Researcher: The target is the HEAT repeat domain-containing protein from Nocardioides. The binder is an antibody Fv, with each chain numbered sequentially.
Target sequence: MPQRGHADVRMLMPRVGQDDGVTEETWEDRVAEAQMLAAKAGAAGADAQLVALLLDSDDTAVTLRTALALLEQRTPSALRVVVAAAASADENQGDWLGDAVNWFRASSLGNDDEFLRKTLGALAQDPDEDCALAARELAVWSGLV
Starting design, heavy then light chain: VH: QVQLVQSGGGLVKPGGSLRLSCAASGFTFSTYAMSWIRQAPGKGLEWVSDINADGTSTEYADFVKGRLTISRDNVKNSMYLHMNSLRVEDTAVYYCARSIGGFEVWGQGTLVTVSA VL: EIVMTQSPGTLSLSPGETATLSCRASQMSIIGLVAWYQQRRGQAPRLLIYGNFHRFTDTPDRFRGSGSGTDFILTISRLEPEDFAVYYCQYVGSSVTTFGQGTKLEIK
Every effect discussed here rests on how a structure prediction model scores the interface, so structures and outcomes alike are computed, not measured.

Researcher: The starting design is the current lead. The first round combines heavy Tyr32→Ser/Ala33→Val with light Ser29→His. How does it fare?

Modeller: It is a far poorer predicted binder, so the lead stays as it was. In the lead, heavy Tyr32 hydrogen-bonds to target Arg80 and packs against it, while heavy Ala33 sits on target Ala43 and Ala44. Light Ser29 has no steady contact. The variant's placement is too uncertain to read new contacts. Losing the aromatic ring beside Arg80 may contribute, but the three changes are not separated.

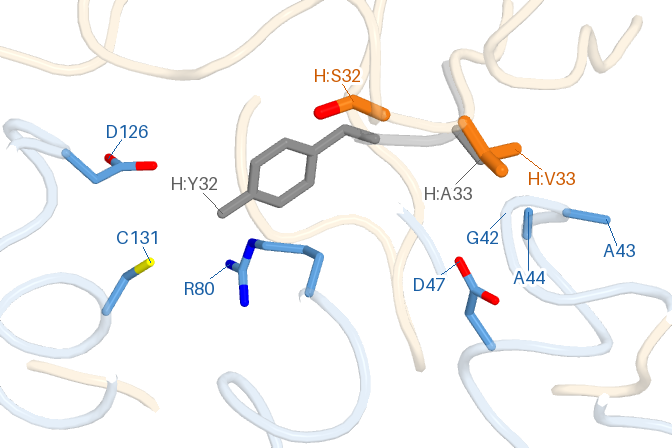
Heavy Tyr32→Ser and Ala33→Val, laid onto the earlier design's pose, with old side chains gray, new ones orange and target residues such as Ala43, Ala44 and Arg80 blue. Each close-up shows one of several predicted models, with close polar atoms joined by dashes; only those that persist from model to model count as bonds in the text.

Researcher: Next is a single substitution in the first heavy-chain loop, Thr31→Gly.

Modeller: This one is expected to enhance affinity, and it becomes the current lead. Heavy Thr31 packs its side chain on target Arg80; Gly31 instead makes a hydrogen bond to Arg80 through its backbone. Nearby, heavy Ile100 gains packing on target Asp47. Glycine's small size probably lets the backbone come close to Arg80.

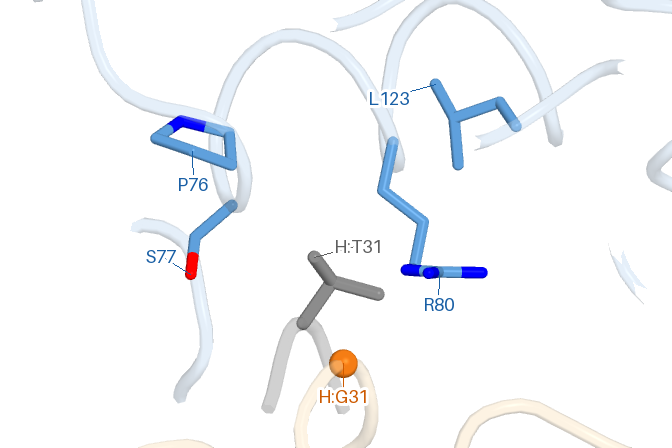
Heavy Thr31→Gly, near target Arg80 and Ser77.

Researcher: With Gly31 carried forward, what does light Ile30→Pro do?

Modeller: It scores below the current lead and is dropped. Light Ile30 only grazes target Glu33, and Pro30 has no steady contact at all. The neighbouring light Ile31 also loses its packing on target Leu53. That second loss may matter more, since Ile30 has so little to give up.

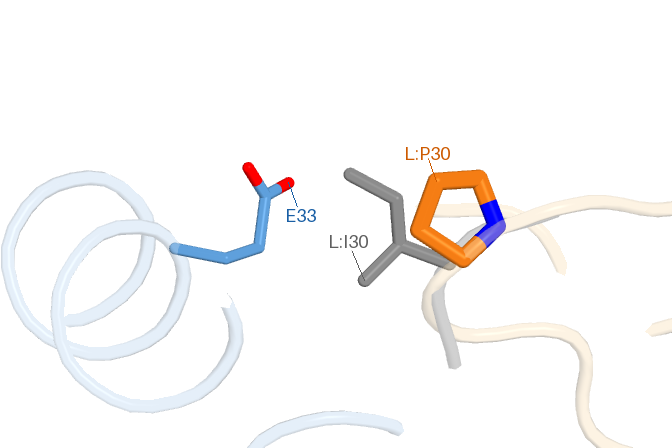
Light Ile30→Pro, near target Glu33.

Researcher: Another round changes both chains: heavy Tyr32→Trp/Ala53→Val with light Leu33→Glu.

Modeller: Affinity is expected to be greatly reduced, and none of the three is kept. Heavy Trp32 still packs on target Arg80 but lacks tyrosine's hydrogen bond. Heavy Val53 keeps the backbone bond to target Gly42 and packs there too. Light Leu33 rests on target Ala48, Gln49 and Ala52, whereas Glu33 in its place touches only Ala52. Elsewhere, light Ile31 loses target Glu33, light His54 loses Leu55, and light Val92 trades its backbone bond to Gln49 for packing; light Ile30 gains packing on Arg30. A charged side chain facing two alanines is a likely problem, though the round cannot isolate it.

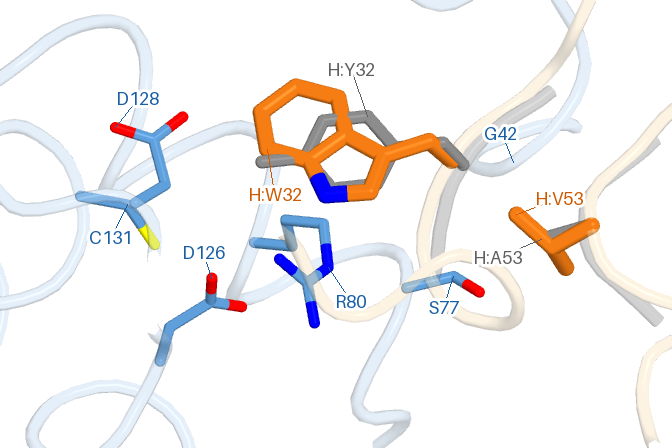
Heavy Tyr32→Trp and Ala53→Val, near target Gly42 and Arg80.

Researcher: What about light Ser94→Arg, on its own?

Modeller: A far poorer predicted binder, so Ser94 stays. In the lead this small residue lies lightly against target Leu37, Gly45, Ala46 and Gln49. With arginine, the model no longer settles on a reliable arrangement. The long, charged side chain may simply be too big for that spot.

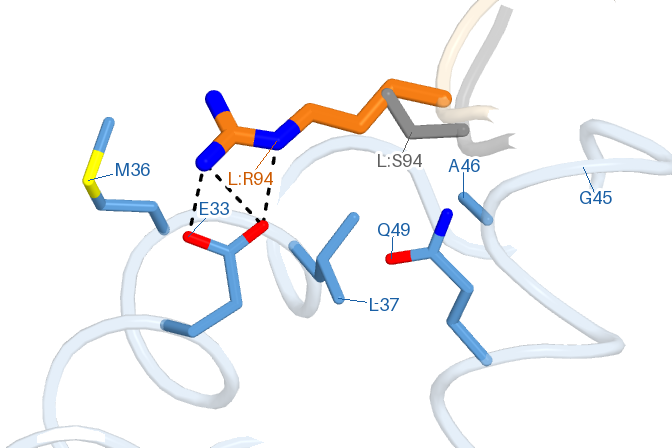
Light Ser94→Arg, near target Leu37, Gly45, Ala46 and Gln49.

Researcher: Then heavy Ser99→Thr/Gly101→Asp, joined by light Ile31→Leu.

Modeller: The trio scores far below the current lead, which is unchanged. Heavy Ser99 packs on target Ala44, heavy Gly101 brushes Ala48 and Val51, and light Ile31 packs on Glu33, Gln49 and Leu53. None of the replacements can be placed with confidence. Putting a charge beside apolar Ala48 and Val51 could well hurt, but the blame cannot be assigned.

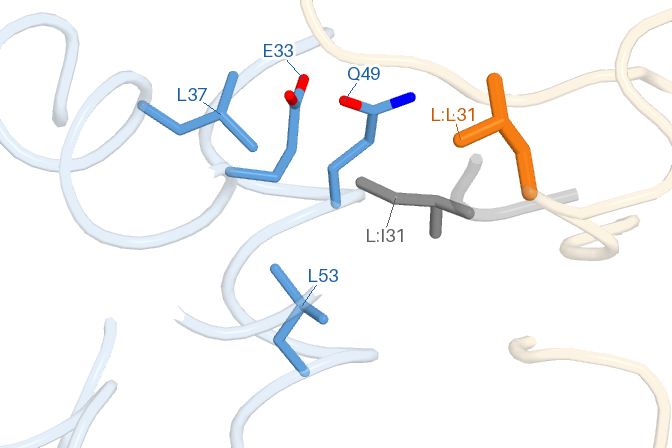
Light Ile31→Leu, laid onto the earlier design's pose, near target Glu33, Leu37, Gln49 and Leu53.

Researcher: Heavy Asn52→Tyr comes with light Ile31→Trp/Tyr50→Phe in the following round. Where does that land?

Modeller: Far below the lead in predicted affinity, and all three are discarded. Heavy Asn52 packs on target Ala43, light Ile31 on Glu33, Gln49 and Leu53, and light Tyr50 hydrogen-bonds to Ser88. The variant's pose is unreliable, so its contacts say nothing firm. The extra bulk at heavy 52 and light 31 may be hard to accommodate.

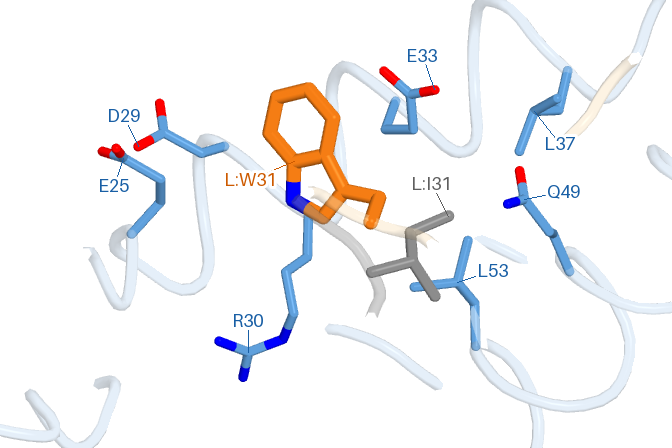
Light Ile31→Trp, laid onto the earlier design's pose, near target Glu33, Leu37, Gln49 and Leu53.

Researcher: And heavy Ala33→His with light Ile31→His/Ser95→Tyr?

Modeller: Expected to reduce affinity strongly; the lead holds. Heavy Ala33 fits against target Ala43 and Ala44, light Ile31 has the packing already described, and light Ser95 just reaches Lys40. Again the model offers no dependable pose. Histidine is larger and more polar than either residue it replaces, which may suit these contacts badly, but the effects remain pooled.

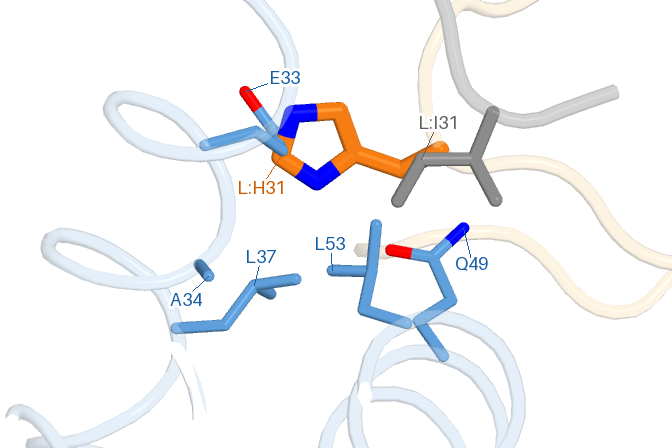
Light Ile31→His, laid onto the earlier design's pose, near target Glu33, Leu37, Gln49 and Leu53.

Researcher: Light Val92→Ala trims one side chain in the third light-chain loop. What is the result?

Modeller: A far poorer predicted binder, so valine remains. Light Val92 makes a backbone hydrogen bond to target Gln49, and the alanine variant has no trustworthy pose to compare. Alanine has a backbone too, so the listed contacts do not explain so large a drop.

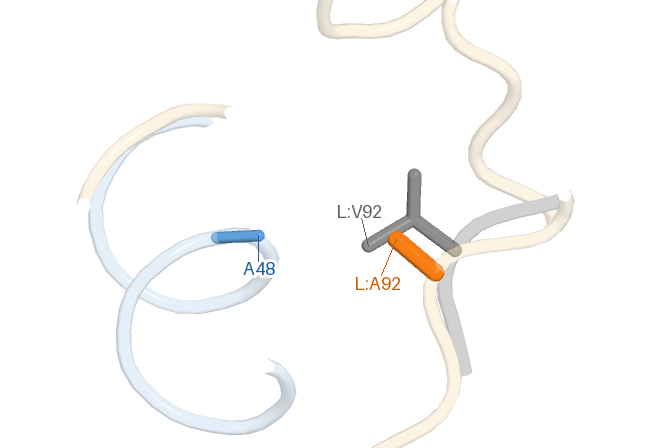
Light Val92→Ala, near target Ala48.

Researcher: Now heavy Phe27→Tyr alongside light Ile30→Thr/Tyr50→Asn.

Modeller: This scores level with the current lead, and the three are not carried forward. Heavy Tyr27 grazes target Asp126, Pro127 and Asp128 just as Phe27 does. Light Thr30 gains a backbone bond to Glu25 and packs on Glu25 and Asp29, while light Asn50 loses the bond to Ser88 and only skims Val51. Light His54 picks up Ser88, light Leu33 loses Gln49, and light Val92 swaps its backbone bond to Gln49 for packing. Gains and losses may roughly cancel.

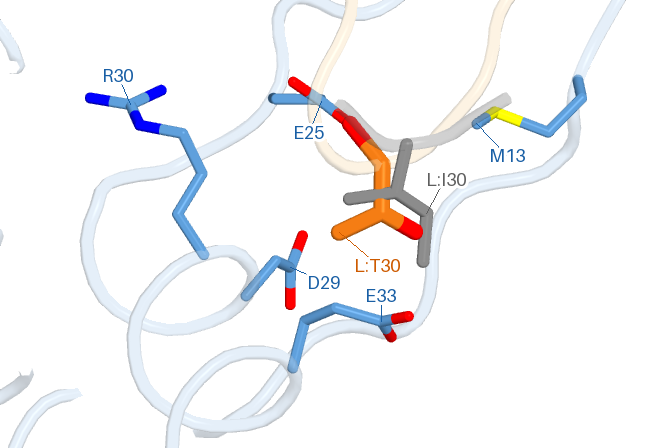
Light Ile30→Thr, near target Glu25, Asp29 and Glu33.

Researcher: Back to heavy 31, this time Gly31→Asn.

Modeller: It is a poorer predicted binder, and Gly31 stays. Asn31 packs on target Arg80 but gives up the backbone hydrogen bond that glycine makes there. The added side chain probably keeps the backbone from coming as close.

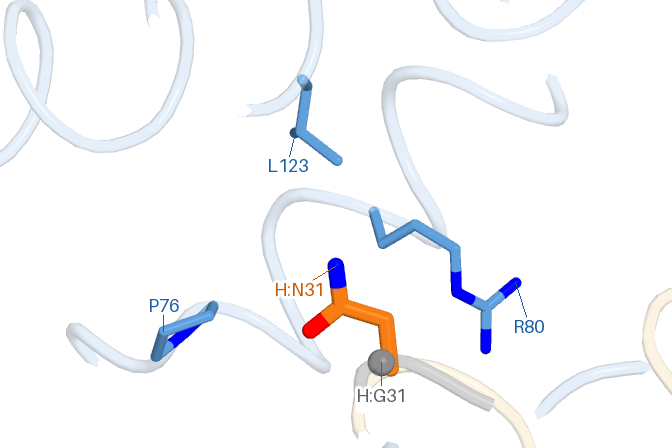
Heavy Gly31→Asn, near target Arg80.

Researcher: And heavy Gly31→Pro at the same position?

Modeller: Far below the lead, so this is also rejected. The pose is no longer reliable, and the backbone bond to target Arg80 cannot be counted on. Proline, too, is bulkier than glycine, which may be enough to disturb this close approach.

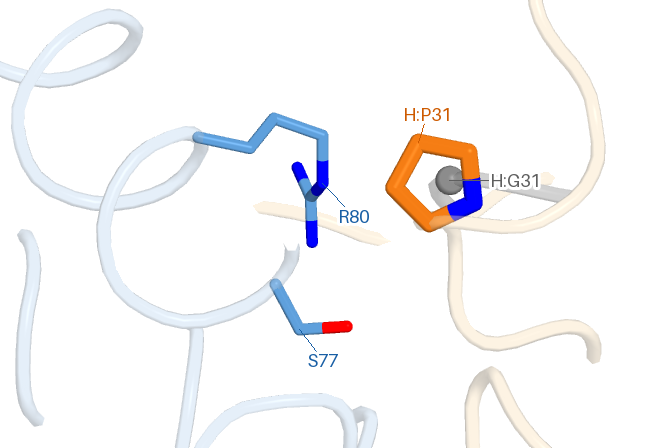
Heavy Gly31→Pro, near target Ser77 and Arg80.

Researcher: A heavy-chain round follows: Ala53→Ser/Ser57→Glu/Gly101→Phe.

Modeller: Together they are expected to enhance affinity, and all three join Gly31 in the new current lead. Heavy Ser53 keeps the backbone bond to target Gly42 and adds a hydrogen bond to Ser77. Heavy Phe101 packs on Val51 and Ala84, where Gly101 only brushed Ala48 and Val51. Heavy Glu57, like Ser57, has no steady contact. In the light chain, Ile31 gains packing on Leu37, and both Ile31 and Ser94 gain backbone bonds to Gln49. A large apolar ring suits apolar Val51 and Ala84, a plausible part of the gain, though the three are never tested apart.

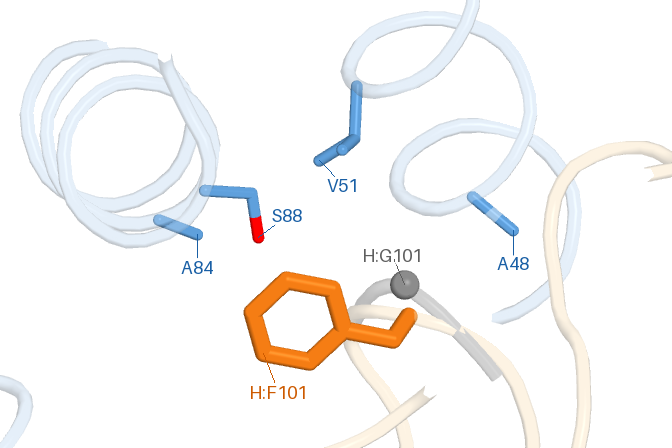
Heavy Gly101→Phe, near target Ala48, Val51, Ala84 and Ser88.

Researcher: Against that lead, what happens with heavy Tyr32→Phe and light Ile31→Leu/Tyr50→Gly?

Modeller: The combination scores below it and is set aside. Heavy Phe32 still packs on target Arg80 but loses the hydrogen bond. Light Leu31 keeps its backbone bond to Gln49 and gains Arg30, yet no longer packs on Leu37 or Gln49. Light Gly50 touches nothing steadily, and light Ser94 loses its backbone bond to Gln49. Two gains do not make up for this: heavy Phe101 reaches Ser88, and the side chain of light Asn52 bonds to the backbone of target Ala52. Losing two polar side-chain bonds, to Arg80 and Ser88, may be part of the cost.

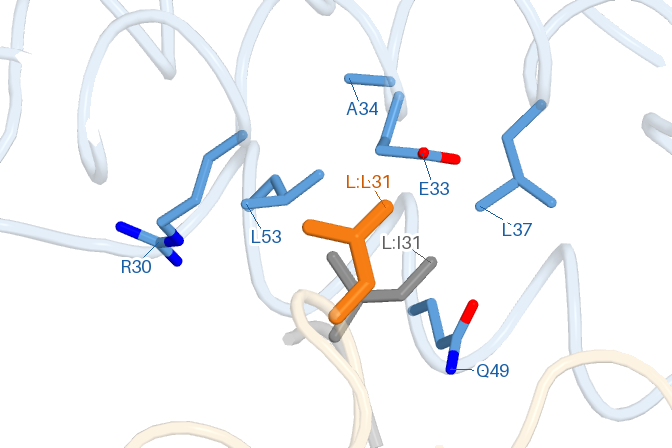
Light Ile31→Leu, near target Arg30, Glu33, Leu37, Gln49 and Leu53.

Researcher: And light Thr57→His?

Modeller: No real change in predicted affinity, so Thr57 is retained. Light Thr57 only grazes target Asp130, while His57 hydrogen-bonds to it. A polar partner for an acidic residue makes sense, but the contacts do not show why it brings no benefit.

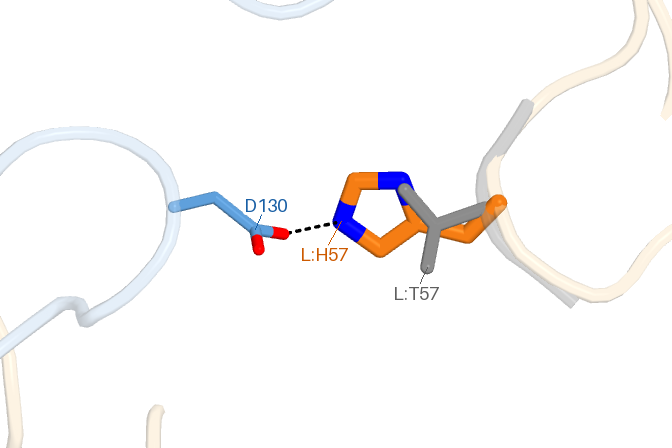
Light Thr57→His, near target Asp130.

Researcher: Which design stands at the end?

Modeller: The one carrying heavy Thr31→Gly/Ala53→Ser/Ser57→Glu/Gly101→Phe, with the light chain unchanged. It is a far better predicted binder than the starting design, and its modelled interface is confident.
Final design, heavy then light chain: VH: QVQLVQSGGGLVKPGGSLRLSCAASGFTFSGYAMSWIRQAPGKGLEWVSDINSDGTETEYADFVKGRLTISRDNVKNSMYLHMNSLRVEDTAVYYCARSIFGFEVWGQGTLVTVSA VL: EIVMTQSPGTLSLSPGETATLSCRASQMSIIGLVAWYQQRRGQAPRLLIYGNFHRFTDTPDRFRGSGSGTDFILTISRLEPEDFAVYYCQYVGSSVTTFGQGTKLEIK

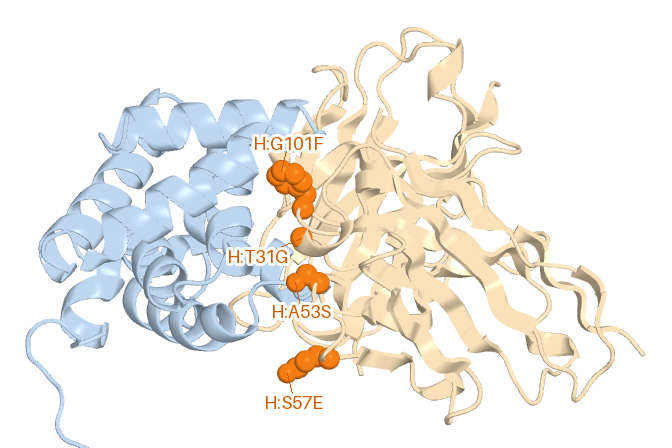
The whole final complex, target pale blue and binder pale orange, with the side chains that differ from the start as orange spheres.

Researcher: So what does this target want from a binder?

Modeller: The predictions favor a close fit around target Arg80. Heavy 31 should be glycine: threonine, asparagine and proline all score lower in direct comparisons. Heavy 32 looks best as tyrosine, which offers both a ring and a hydrogen bond; serine, tryptophan and phenylalanine appear only in combinations that score lower. Heavy Arg98 forms a salt bridge with target Asp128, a sensible charge match that no round tests.

Against target Ala43 and Ala44, a small residue at heavy 33 seems wise, since valine and histidine both occur in much poorer combinations. Heavy 101 faces Val51 and Ala84 and appears to want a large apolar side chain, not a charge. Serine at heavy 53 adds a bond to Ser77, though its own share of the gain is unknown.

On the light chain, the predictions favor isoleucine at 31, leucine at 33, valine at 92 and a small serine at 94. The evidence is direct for 92 and 94, shared with other changes for 31 and 33. Light 30 should not be proline, while light 50 and 57 seem more forgiving. Above all, avoid bulk or charge where the binder meets the target's small, apolar residues, and don't assume that one more hydrogen bond will improve the prediction.